The target is an HTH luxR-type domain-containing protein from Actinomycetes.

Target sequence (possibly a single domain): MAPGDGTIAPGVTRRLIAEFAAPGRARRRPDGPGPAVLDALTRREREVLGCLSEGLSNADIARRLEMAEATVKSHVSRLLGKLELRSRVQAAVLGNELGLRGP

Starting minibinder sequence: SPQIRVFILLFANGTLLVDVEDDEGPLADFTIKVSPDATSEDIKRIVRRIAEKYAKRLGGDVTIEVEEPAPGVYLATVTAHPN

Predicted starting complex, target first:
Amino acid sequence: MAPGDGTIAPGVTRRLIAEFAAPGRARRRPDGPGPAVLDALTRREREVLGCLSEGLSNADIARRLEMAEATVKSHVSRLLGKLELRSRVQAAVLGNELGLRGP
Amino acid sequence: SPQIRVFILLFANGTLLVDVEDDEGPLADFTIKVSPDATSEDIKRIVRRIAEKYAKRLGGDVTIEVEEPAPGVYLATVTAHPN
């Protein structure tokens, strides 16, 4: 995998994804995305979110963060719930908008 | 009508991040690697094949609609029709 290749195409935003994938649910938070949204996440959940933002699979995340794949799946489930997102695609877009990268 | 939605996000490195869900929630998530030369039409064919695979869960006649609502974003919607 070439360095820097995990970038989502320009113009893709959480708003656009919410409009087509899960209308209405992503709008429950009137504040919109910002660094403060991350305060609910543990350090590991933030690291997983950064890896999702780079397009990494669960197996790739498990390898990078030195954790079991099952643990990665649990972190993804928990961070989705905390961020009130329905899918890892939405999480990847949010992380990209916030400029997050994995370790 | 029962639906299955396939959502795909293309990353610059040729990774497709795929989410599949039905009306009750998530069914699958996975990644696919594609050629850096893959065109939008190539990716739409992949999306349709994924949607056709999952359409079997609904049974009967289905309609599959594939769209690219933004560059690098793909959506396939499988809709079941009562007979």
């Amino acid at each position: 995998m070439a360095p820097g290749d995990g970038t989502i195409a320009p113009g893709v935003t959480r708003r656009l994804i919410a409009e087509f994938a899960a209308p209405g649910r992503a709008r429950r938070r009137p504040d919109g995305p910002g660094p403060a949204v991350l305060d609910a996440l543990t350090r590991r959940e933030r690291e997983v979110l950064g890896c999702l933002s780079e397009g990494l699979s669960n197996a790739d995340i498990a390898r990078r963060l030195e954790m079991a794949e099952a643990t990665v799946k649990s972190h993804v489930s928990r961070l989705l719930g905390k961020l009130e997102l329905r899918s890892r695609v939405q999480a990847a877009v949010l992380g990209n908008e916030l400029g997050l990268r994995g370790p | 009508s029962p639906q299955i939605r396939v959502f795909i996000l293309l990353f610059a490195n040729g990774t497709l991040l795929v989410d599949v869900e039905d009306d009750e929630g998530p069914l699958a998530d996975f990644t696919i690697k594609v050629s850096p030369d893959a065109t939008s039409e190539d990716i739409k064919r992949i999306v349709r094949r994924i949607a056709e695979k999952y359409a079997k869960r609904l049974g009967g006649d289905v309609t599959i609609e594939v769209e690219e609502p933004a560059p690098g974003v793909y959506l396939a919607t499988v809709t079941a029709h009562p007979n």

Every structure and every effect on binding described here is a computational prediction, not a measurement.

Q: How would binding to the target shift if the starting binder took on L9Y+D29W+K33R?

A: It is predicted to weaken, so the start remains the running best. Binder L9 rests against target I8, V12 and V89, binder D29 forms a salt bridge with target R88, and binder K33 has no stable contact. The variant cannot be placed reliably. Tyrosine may crowd the nonpolar patch, and tryptophan cannot supply the charge pairing.

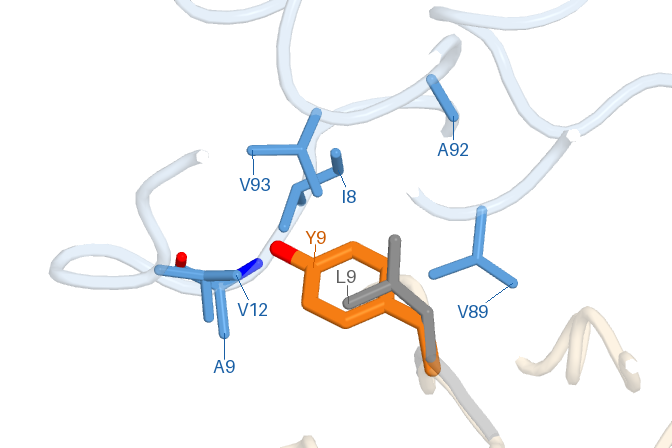
L9Y overlaid on the earlier pose near target I8, V12 and V89, with the old side chain gray, the new one orange and target residues blue. Throughout, dashed lines are the polar contacts of just the one model drawn; the discussion ignores those that don't recur across predictions.

Q: Is the effect of R5Q+D29T+E67D on affinity enhancing, neutral or detrimental?

A: Detrimental, by prediction, and the edits are dropped. Binder R5 sits near the like charge of target R86, and binder E67 only grazes target F20. Glutamine should relieve that repulsion, yet no dependable pose emerges. Losing binder D29's salt bridge to target R88 is a plausible cost shared with the previous trial.

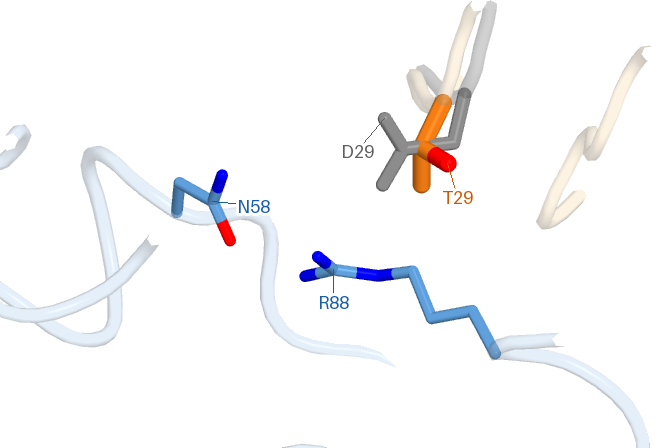
D29T beside target N58 and R88.

Q: Does L9A+P69L make the binder stick better to the target?

A: Yes, predicted binding improves, and this becomes the running best. Binder A9 gives up leucine's packing and just brushes target V89 and V93. Binder L69 keeps proline's contact with target F20 and adds target E19. Binder F11 gains target N96, while binder A12 loses a backbone hydrogen bond to target T7. A smaller residue 9 may let the strand settle differently, though either edit could be responsible.

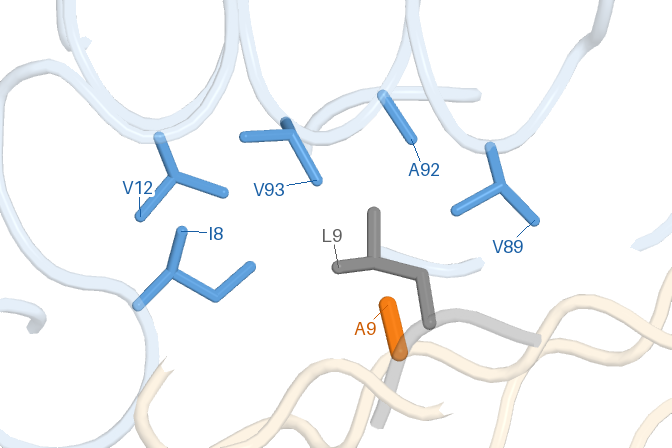
L9A among target I8, V12, V89 and V93.

Q: Does L17K+L69S improve binding to the target?

A: No, predicted binding is much worse, and the running best stands. Binder L17 lies against target G55, and binder L69 against target E19 and F20. The variant's placement is uncertain. Lysine would bring a positive charge near target R88, and serine offers little nonpolar surface, so both are suspects.

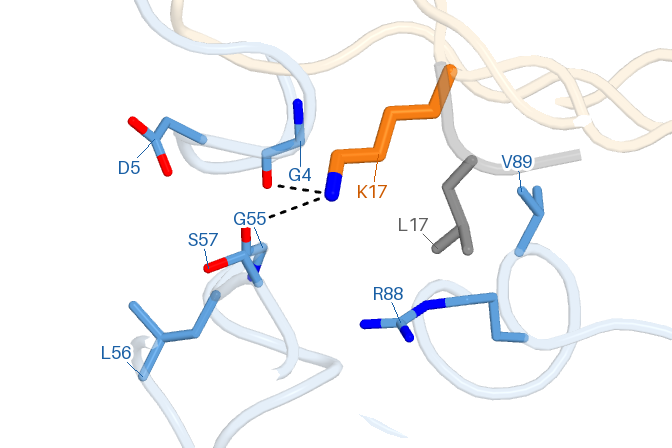
L17K near target G55, R88 and V89.

Q: Is binding to the target worse or better with F11N+L69Q?

A: Far worse, as modelled, so neither edit is kept. Binder F11 spreads its ring over target S53, E54, G55, A92 and N96. With polar amides replacing both it and binder L69, no trustworthy pose is found. Losing that broad nonpolar face probably matters, but the edits are not separated.

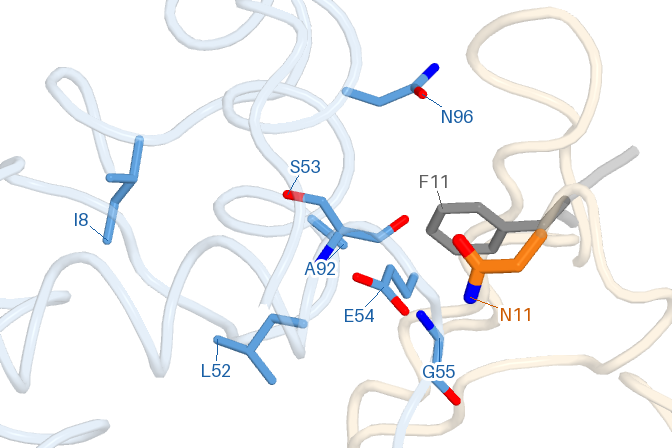
F11N beside target S53, E54, G55 and A92.

Q: How does D19I+T31Y alter the interaction between binder and target?

A: The predicted interaction is greatly diminished, and the pair is discarded. Binder D19 bonds to both the backbone and the charged side chain of target R88, while binder T31 touches target S57. The variant has no clear placement. Isoleucine's side chain cannot hydrogen bond, and tyrosine may be too large here.

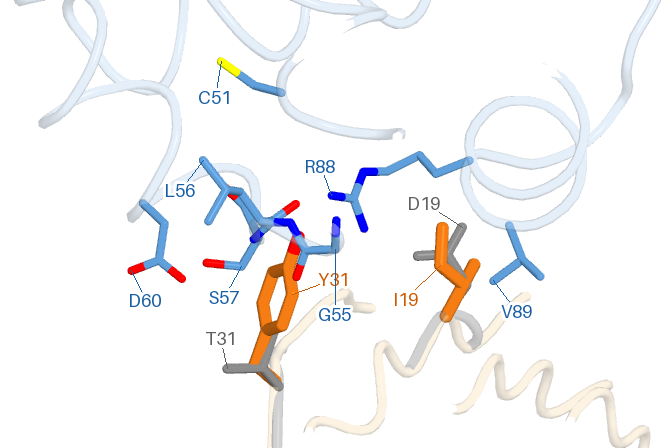
D19I+T31Y overlaid on the earlier pose near target S57, R88 and V89.

Q: How would binding shift if the binder took on I8L+L17M+T31N?

A: It is expected to strengthen, and all these edits enter the running best. Binder L17 reaches only target G55, whereas the flexible M17 also meets target R88, V89 and A92. Binder N31 still touches target S57 and adds hydrogen bonds to target R88 and the G55 backbone. Binder F30's backbone also bonds to target R88, though binder F11 leaves target N96. Binder L8 has no lasting contact, so positions 17 and 31 are the likelier contributors.

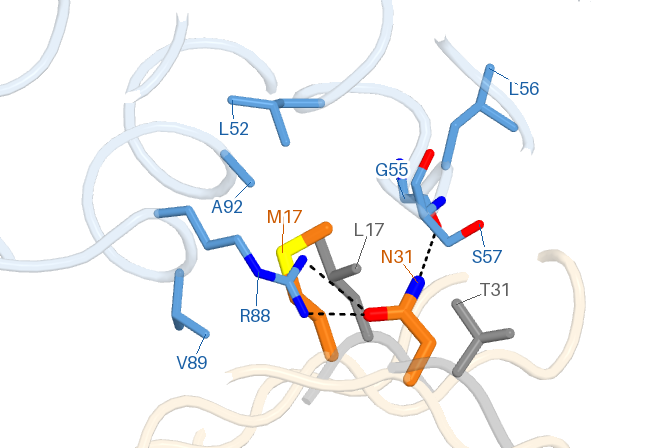
L17M+T31N among target G55, S57, R88, V89 and A92.

Q: Would you classify D19N+A70Q as enhancing, neutral or detrimental?

A: Roughly neutral in the prediction, so the running best is unchanged. Binder N19 stays against target S87 and V89 but lacks aspartate's hydrogen bonds and its salt bridge to target R88. Binder F30 and N31 also release that arginine. Binder Q70 adds target L16 to alanine's contact with V12. That might compensate, or the lost bonds may count for less than they appear to.

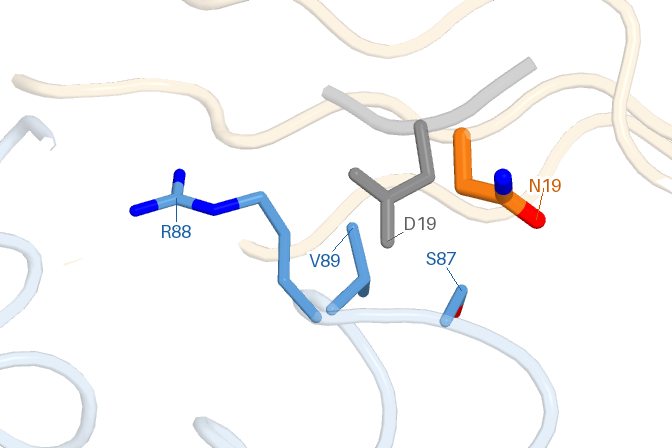
D19N beside target S87, R88 and V89.

Q: Would F11H+N13H help the binder hold on to the target?

A: No, computed binding falls sharply, and the edits are left behind. Binder F11 covers target I8, S53, E54, G55 and A92, but the smaller, more polar H11 retains only G55. Binder H13 loses asparagine's hydrogen bond to the target E54 backbone. Bonds to target R88 and V89 also disappear, and new contacts with target S87 and N58 apparently cannot make up the loss.

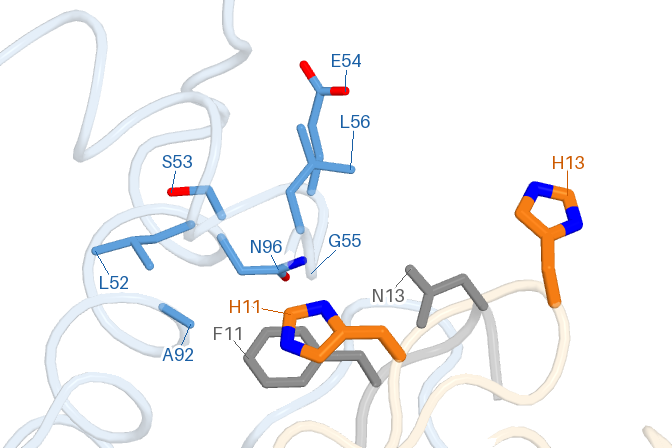
F11H+N13H near target S53, E54, G55 and A92.

Q: Does V18I+E21D improve binding?

A: No, it is predicted to be about neutral and is not adopted. Binder residue 18 only skims target R88 and V89 in either form. The shorter binder D21 loses glutamate's salt bridge to target R86, and binder F30 loses its backbone bond to target R88. Neither interaction seems essential.

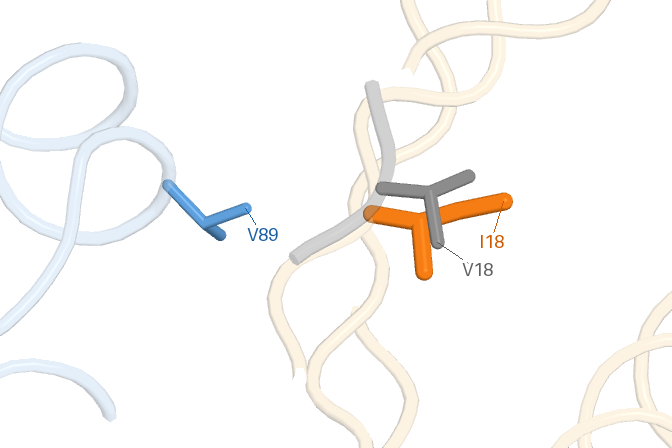
V18I beside target V89.

Q: Is binding worse or better with M17Y+P71I?

A: Much worse, by prediction, and the running best holds. Binder M17 fits among target G55, R88, V89 and A92, while binder P71 lightly touches target T7, I8 and A9. The variant's pose is unresolved. A rigid ring may not fit where methionine bends, though replacing proline could also disturb the binder's loop.

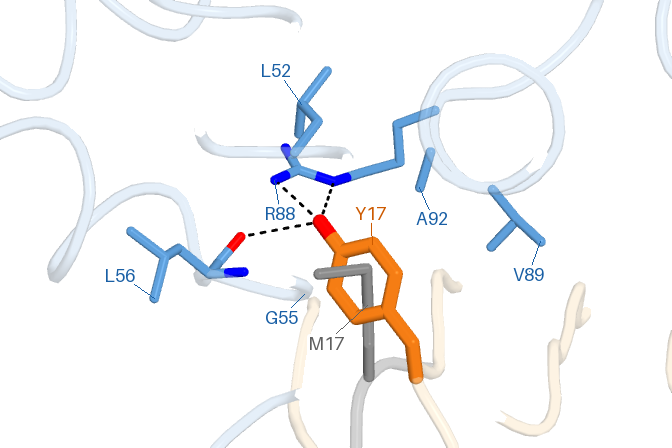
M17Y among target G55, R88, V89 and A92.

Q: What does N31H+L75S do to the interaction?

A: It leaves the modelled interaction about the same, and is not carried forward. Binder H31 lies against target L56 and S57 in place of asparagine's hydrogen bonds to target G55 and R88. Binder D19's salt bridge and F30's backbone bond to target R88 also go. Binder residue 75 has no consistent contact either way. Packing may be standing in for polar bonds.

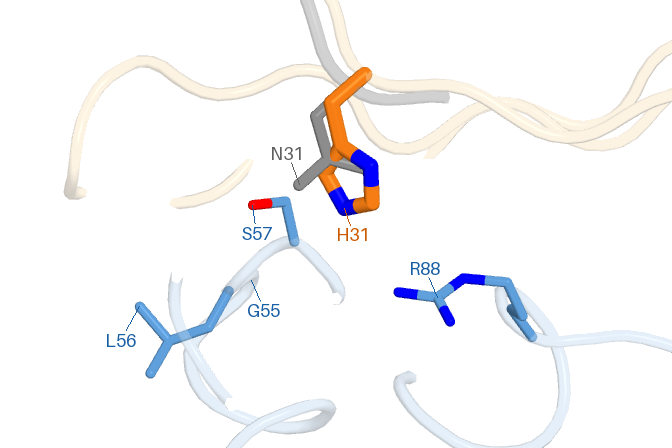
N31H near target G55, L56, S57 and R88.

Q: How would binding shift with D19S+E21D+L75D?

A: It is predicted to stay about level, so the running best remains. Binder S19 keeps a hydrogen bond to target S87 and contact with V89, but loses aspartate's other bonds. Binder D21 again gives up the target R86 salt bridge, and binder D75 stays clear of the target. Binder F30 and N31 let go of target R88, and binder F11 of target A92. The contacts do not explain why so many losses cost so little.

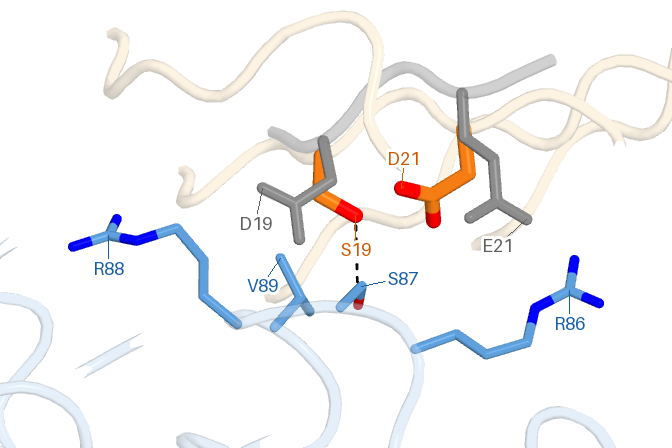
D19S+E21D beside target R86, S87, R88 and V89.

Q: Is L8A+S35D enhancing, neutral or detrimental for affinity?

A: Enhancing, as computed, and the variant becomes the running best. Binder A8 only brushes target V89, and binder residue 35 has no regular contact before or after. Binder D19's salt bridge and F30's backbone bond to target R88 are actually lost. The contacts offer no explanation for this gain.

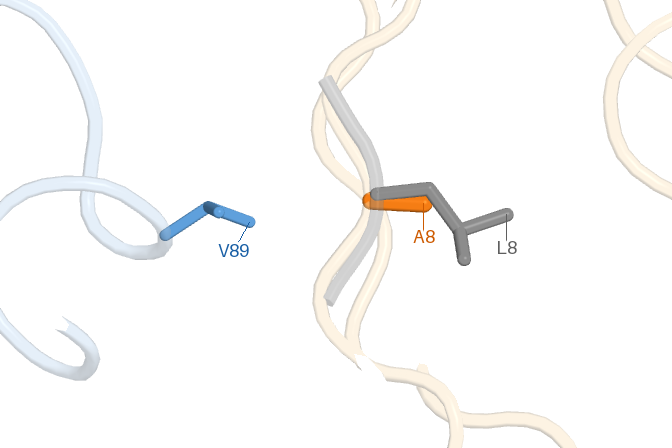
L8A near target V89.

Q: Does the binder stick better with A9M+D23E?

A: No, predicted binding worsens, and both edits are rejected. Binder M9 presses on target A92, V93 and N96, where alanine has hardly any contact. The pose shifts, however: binder F11 loses target I8 and A92, and binder L10 loses target T7. Binder residue 23 stays off the interface. Bulk at position 9 seems to displace its neighbours, consistent with the leucine and tyrosine variants.

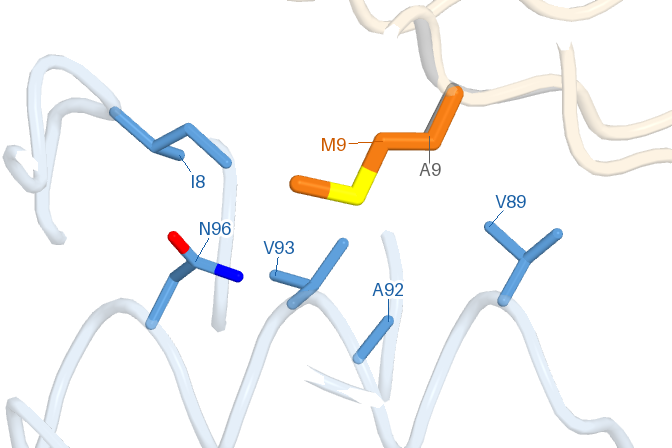
A9M near target A92, V93 and N96, with the old binder overlaid on the new pose.

Q: Does F11L+G72S improve binding to the target?

A: No, binding is expected to be far weaker, so the running best is retained. Binder L11 only skirts the target S53 to G55 stretch that phenylalanine covers. Binder S72 loses glycine's faint contact with target G6, T7 and I8. Binder M17 also slips off target R88 and V89, and binder L10 off target T7. Being nonpolar may not be enough at position 11 without the broad ring.

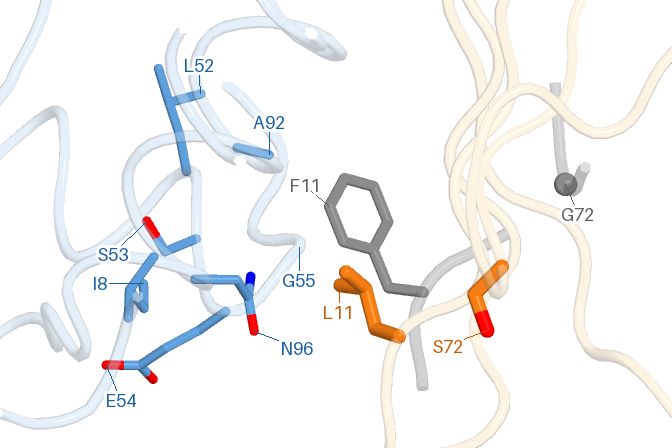
F11L+G72S with target I8, S53, E54, G55 and A92.

Q: Is binding worse or better with F11R+M17P+D29T?

A: Far worse in the prediction, and nothing is kept. The edits remove binder F11's and M17's packing around target G55 and A92, along with binder D29's salt bridge to target R88. Proline also tends to disrupt a strand. No reliable pose results, and any of these changes could be responsible.

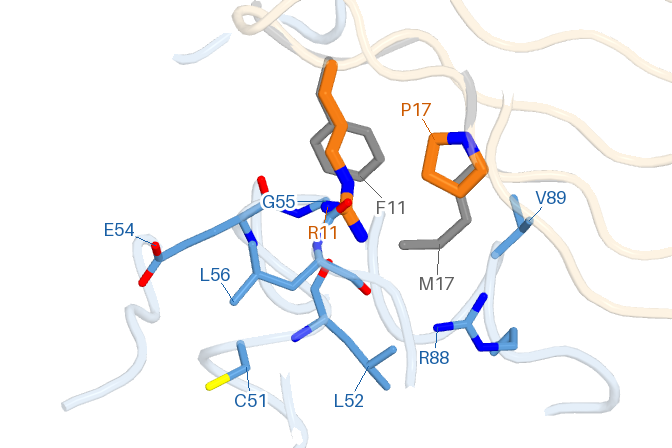
F11R+M17P overlaid on the earlier pose near target E54, G55, R88 and V89.

Q: How does D19E+E21A+N31F alter the interaction?

A: The computed interaction is strongly diminished, and the running best stays. Binder E19 still bonds to target S87 but loses aspartate's bonds to the target R88 and V89 backbone. Binder A21 trades the target R86 salt bridge for contact with F20. Binder F31 meets target L56, S57 and R88 but cannot bond to G55. The pose moves, pairing binder R5 with target E19. Since other replacements lose similar bonds harmlessly, added length at 19 or bulk at 31 may be the trouble.

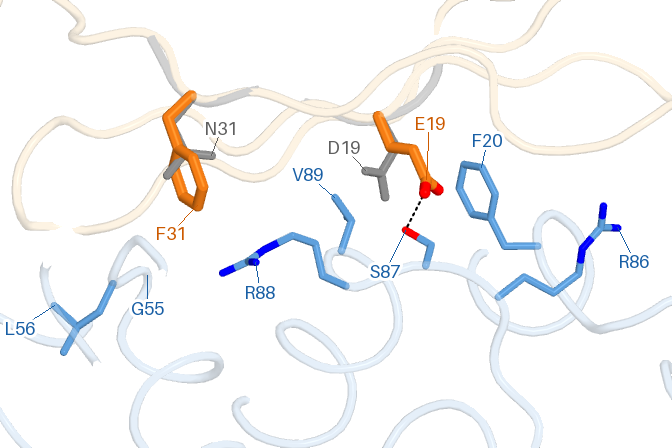
D19E+N31F near target G55, S87, R88 and V89, with the old binder overlaid on the new pose.

Q: How would binding shift if the binder took on F7E+E21L+D42E?

A: It is predicted to strengthen, and the edits join the running best. Binder F7 touches only target V89, while E7 keeps that contact and hydrogen bonds to target S87 and Q90. Binder L21 replaces the target R86 salt bridge with packing against R86 and S87. Binder residue 42 remains off the interface. Binder D19 loses its bond to target S87 but regains the R88 salt bridge, and the backbones of binder V18 and F30 bond to that arginine. This polar network may explain the gain, though no edit is isolated.

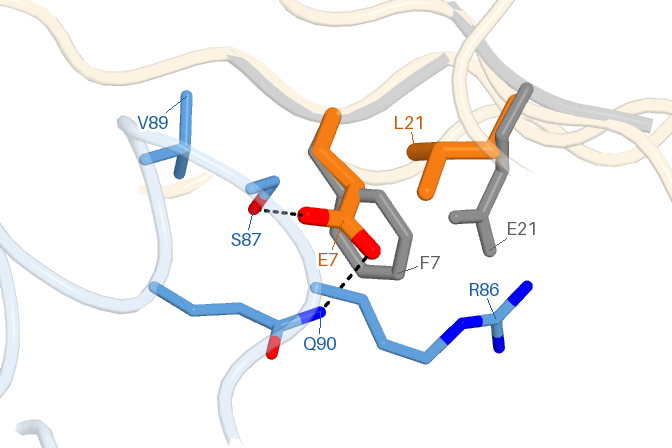
F7E+E21L beside target R86, S87, V89 and Q90, with the old binder overlaid on the new pose.

That variant is the overall best, with a confidently modelled interface and far better predicted binding than the start. It carries F7E+I8A+L9A+L17M+E21L+T31N+S35D+D42E+P69L.

Final sequence: SPQIRVEAALFANGTLMVDVLDDEGPLADFNIKVDPDATSEEIKRIVRRIAEKYAKRLGGDVTIEVEELAPGVYLATVTAHPN

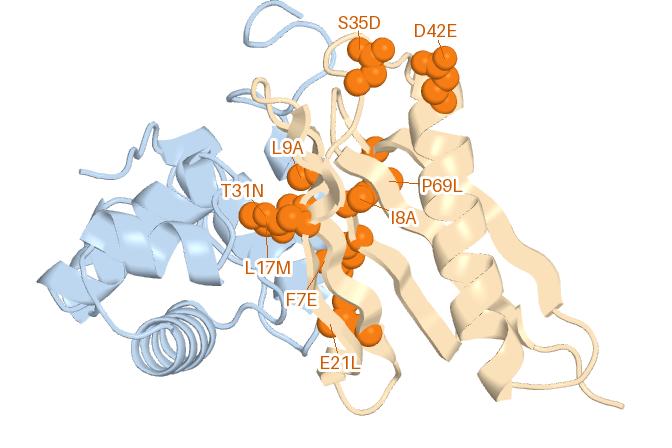
The final complex, with the target pale blue, the binder pale orange and side chains that differ from the start as orange spheres.

The predictions favor a nonpolar centre on the binder's strands: phenylalanine at 11 over target I8, S53 to G55 and A92, flexible methionine at 17 reaching target L52, G55, R88, V89 and A92, and a small alanine at 9. Binder L69, A70 and V73 extend the nonpolar contact to target V12 and L16.

Beside that centre, they favor acidic and hydrogen-bonding partners for target S87, R88 and Q90, supplied by binder E7, D19, D29 and N31. Position 19 tolerates asparagine or serine, and position 31 histidine. Target R86 does not appear to need a salt bridge, and leucine at binder position 21 can lie against it.

The predictions argue against replacing binder F11 or D29, enlarging residue 9, or putting lysine, tyrosine or proline at 17. They also disfavor isoleucine or glutamate at 19, tyrosine or phenylalanine at 31, and serine or glutamine at 69. Every trial combines edits, so each of these preferences is an inference.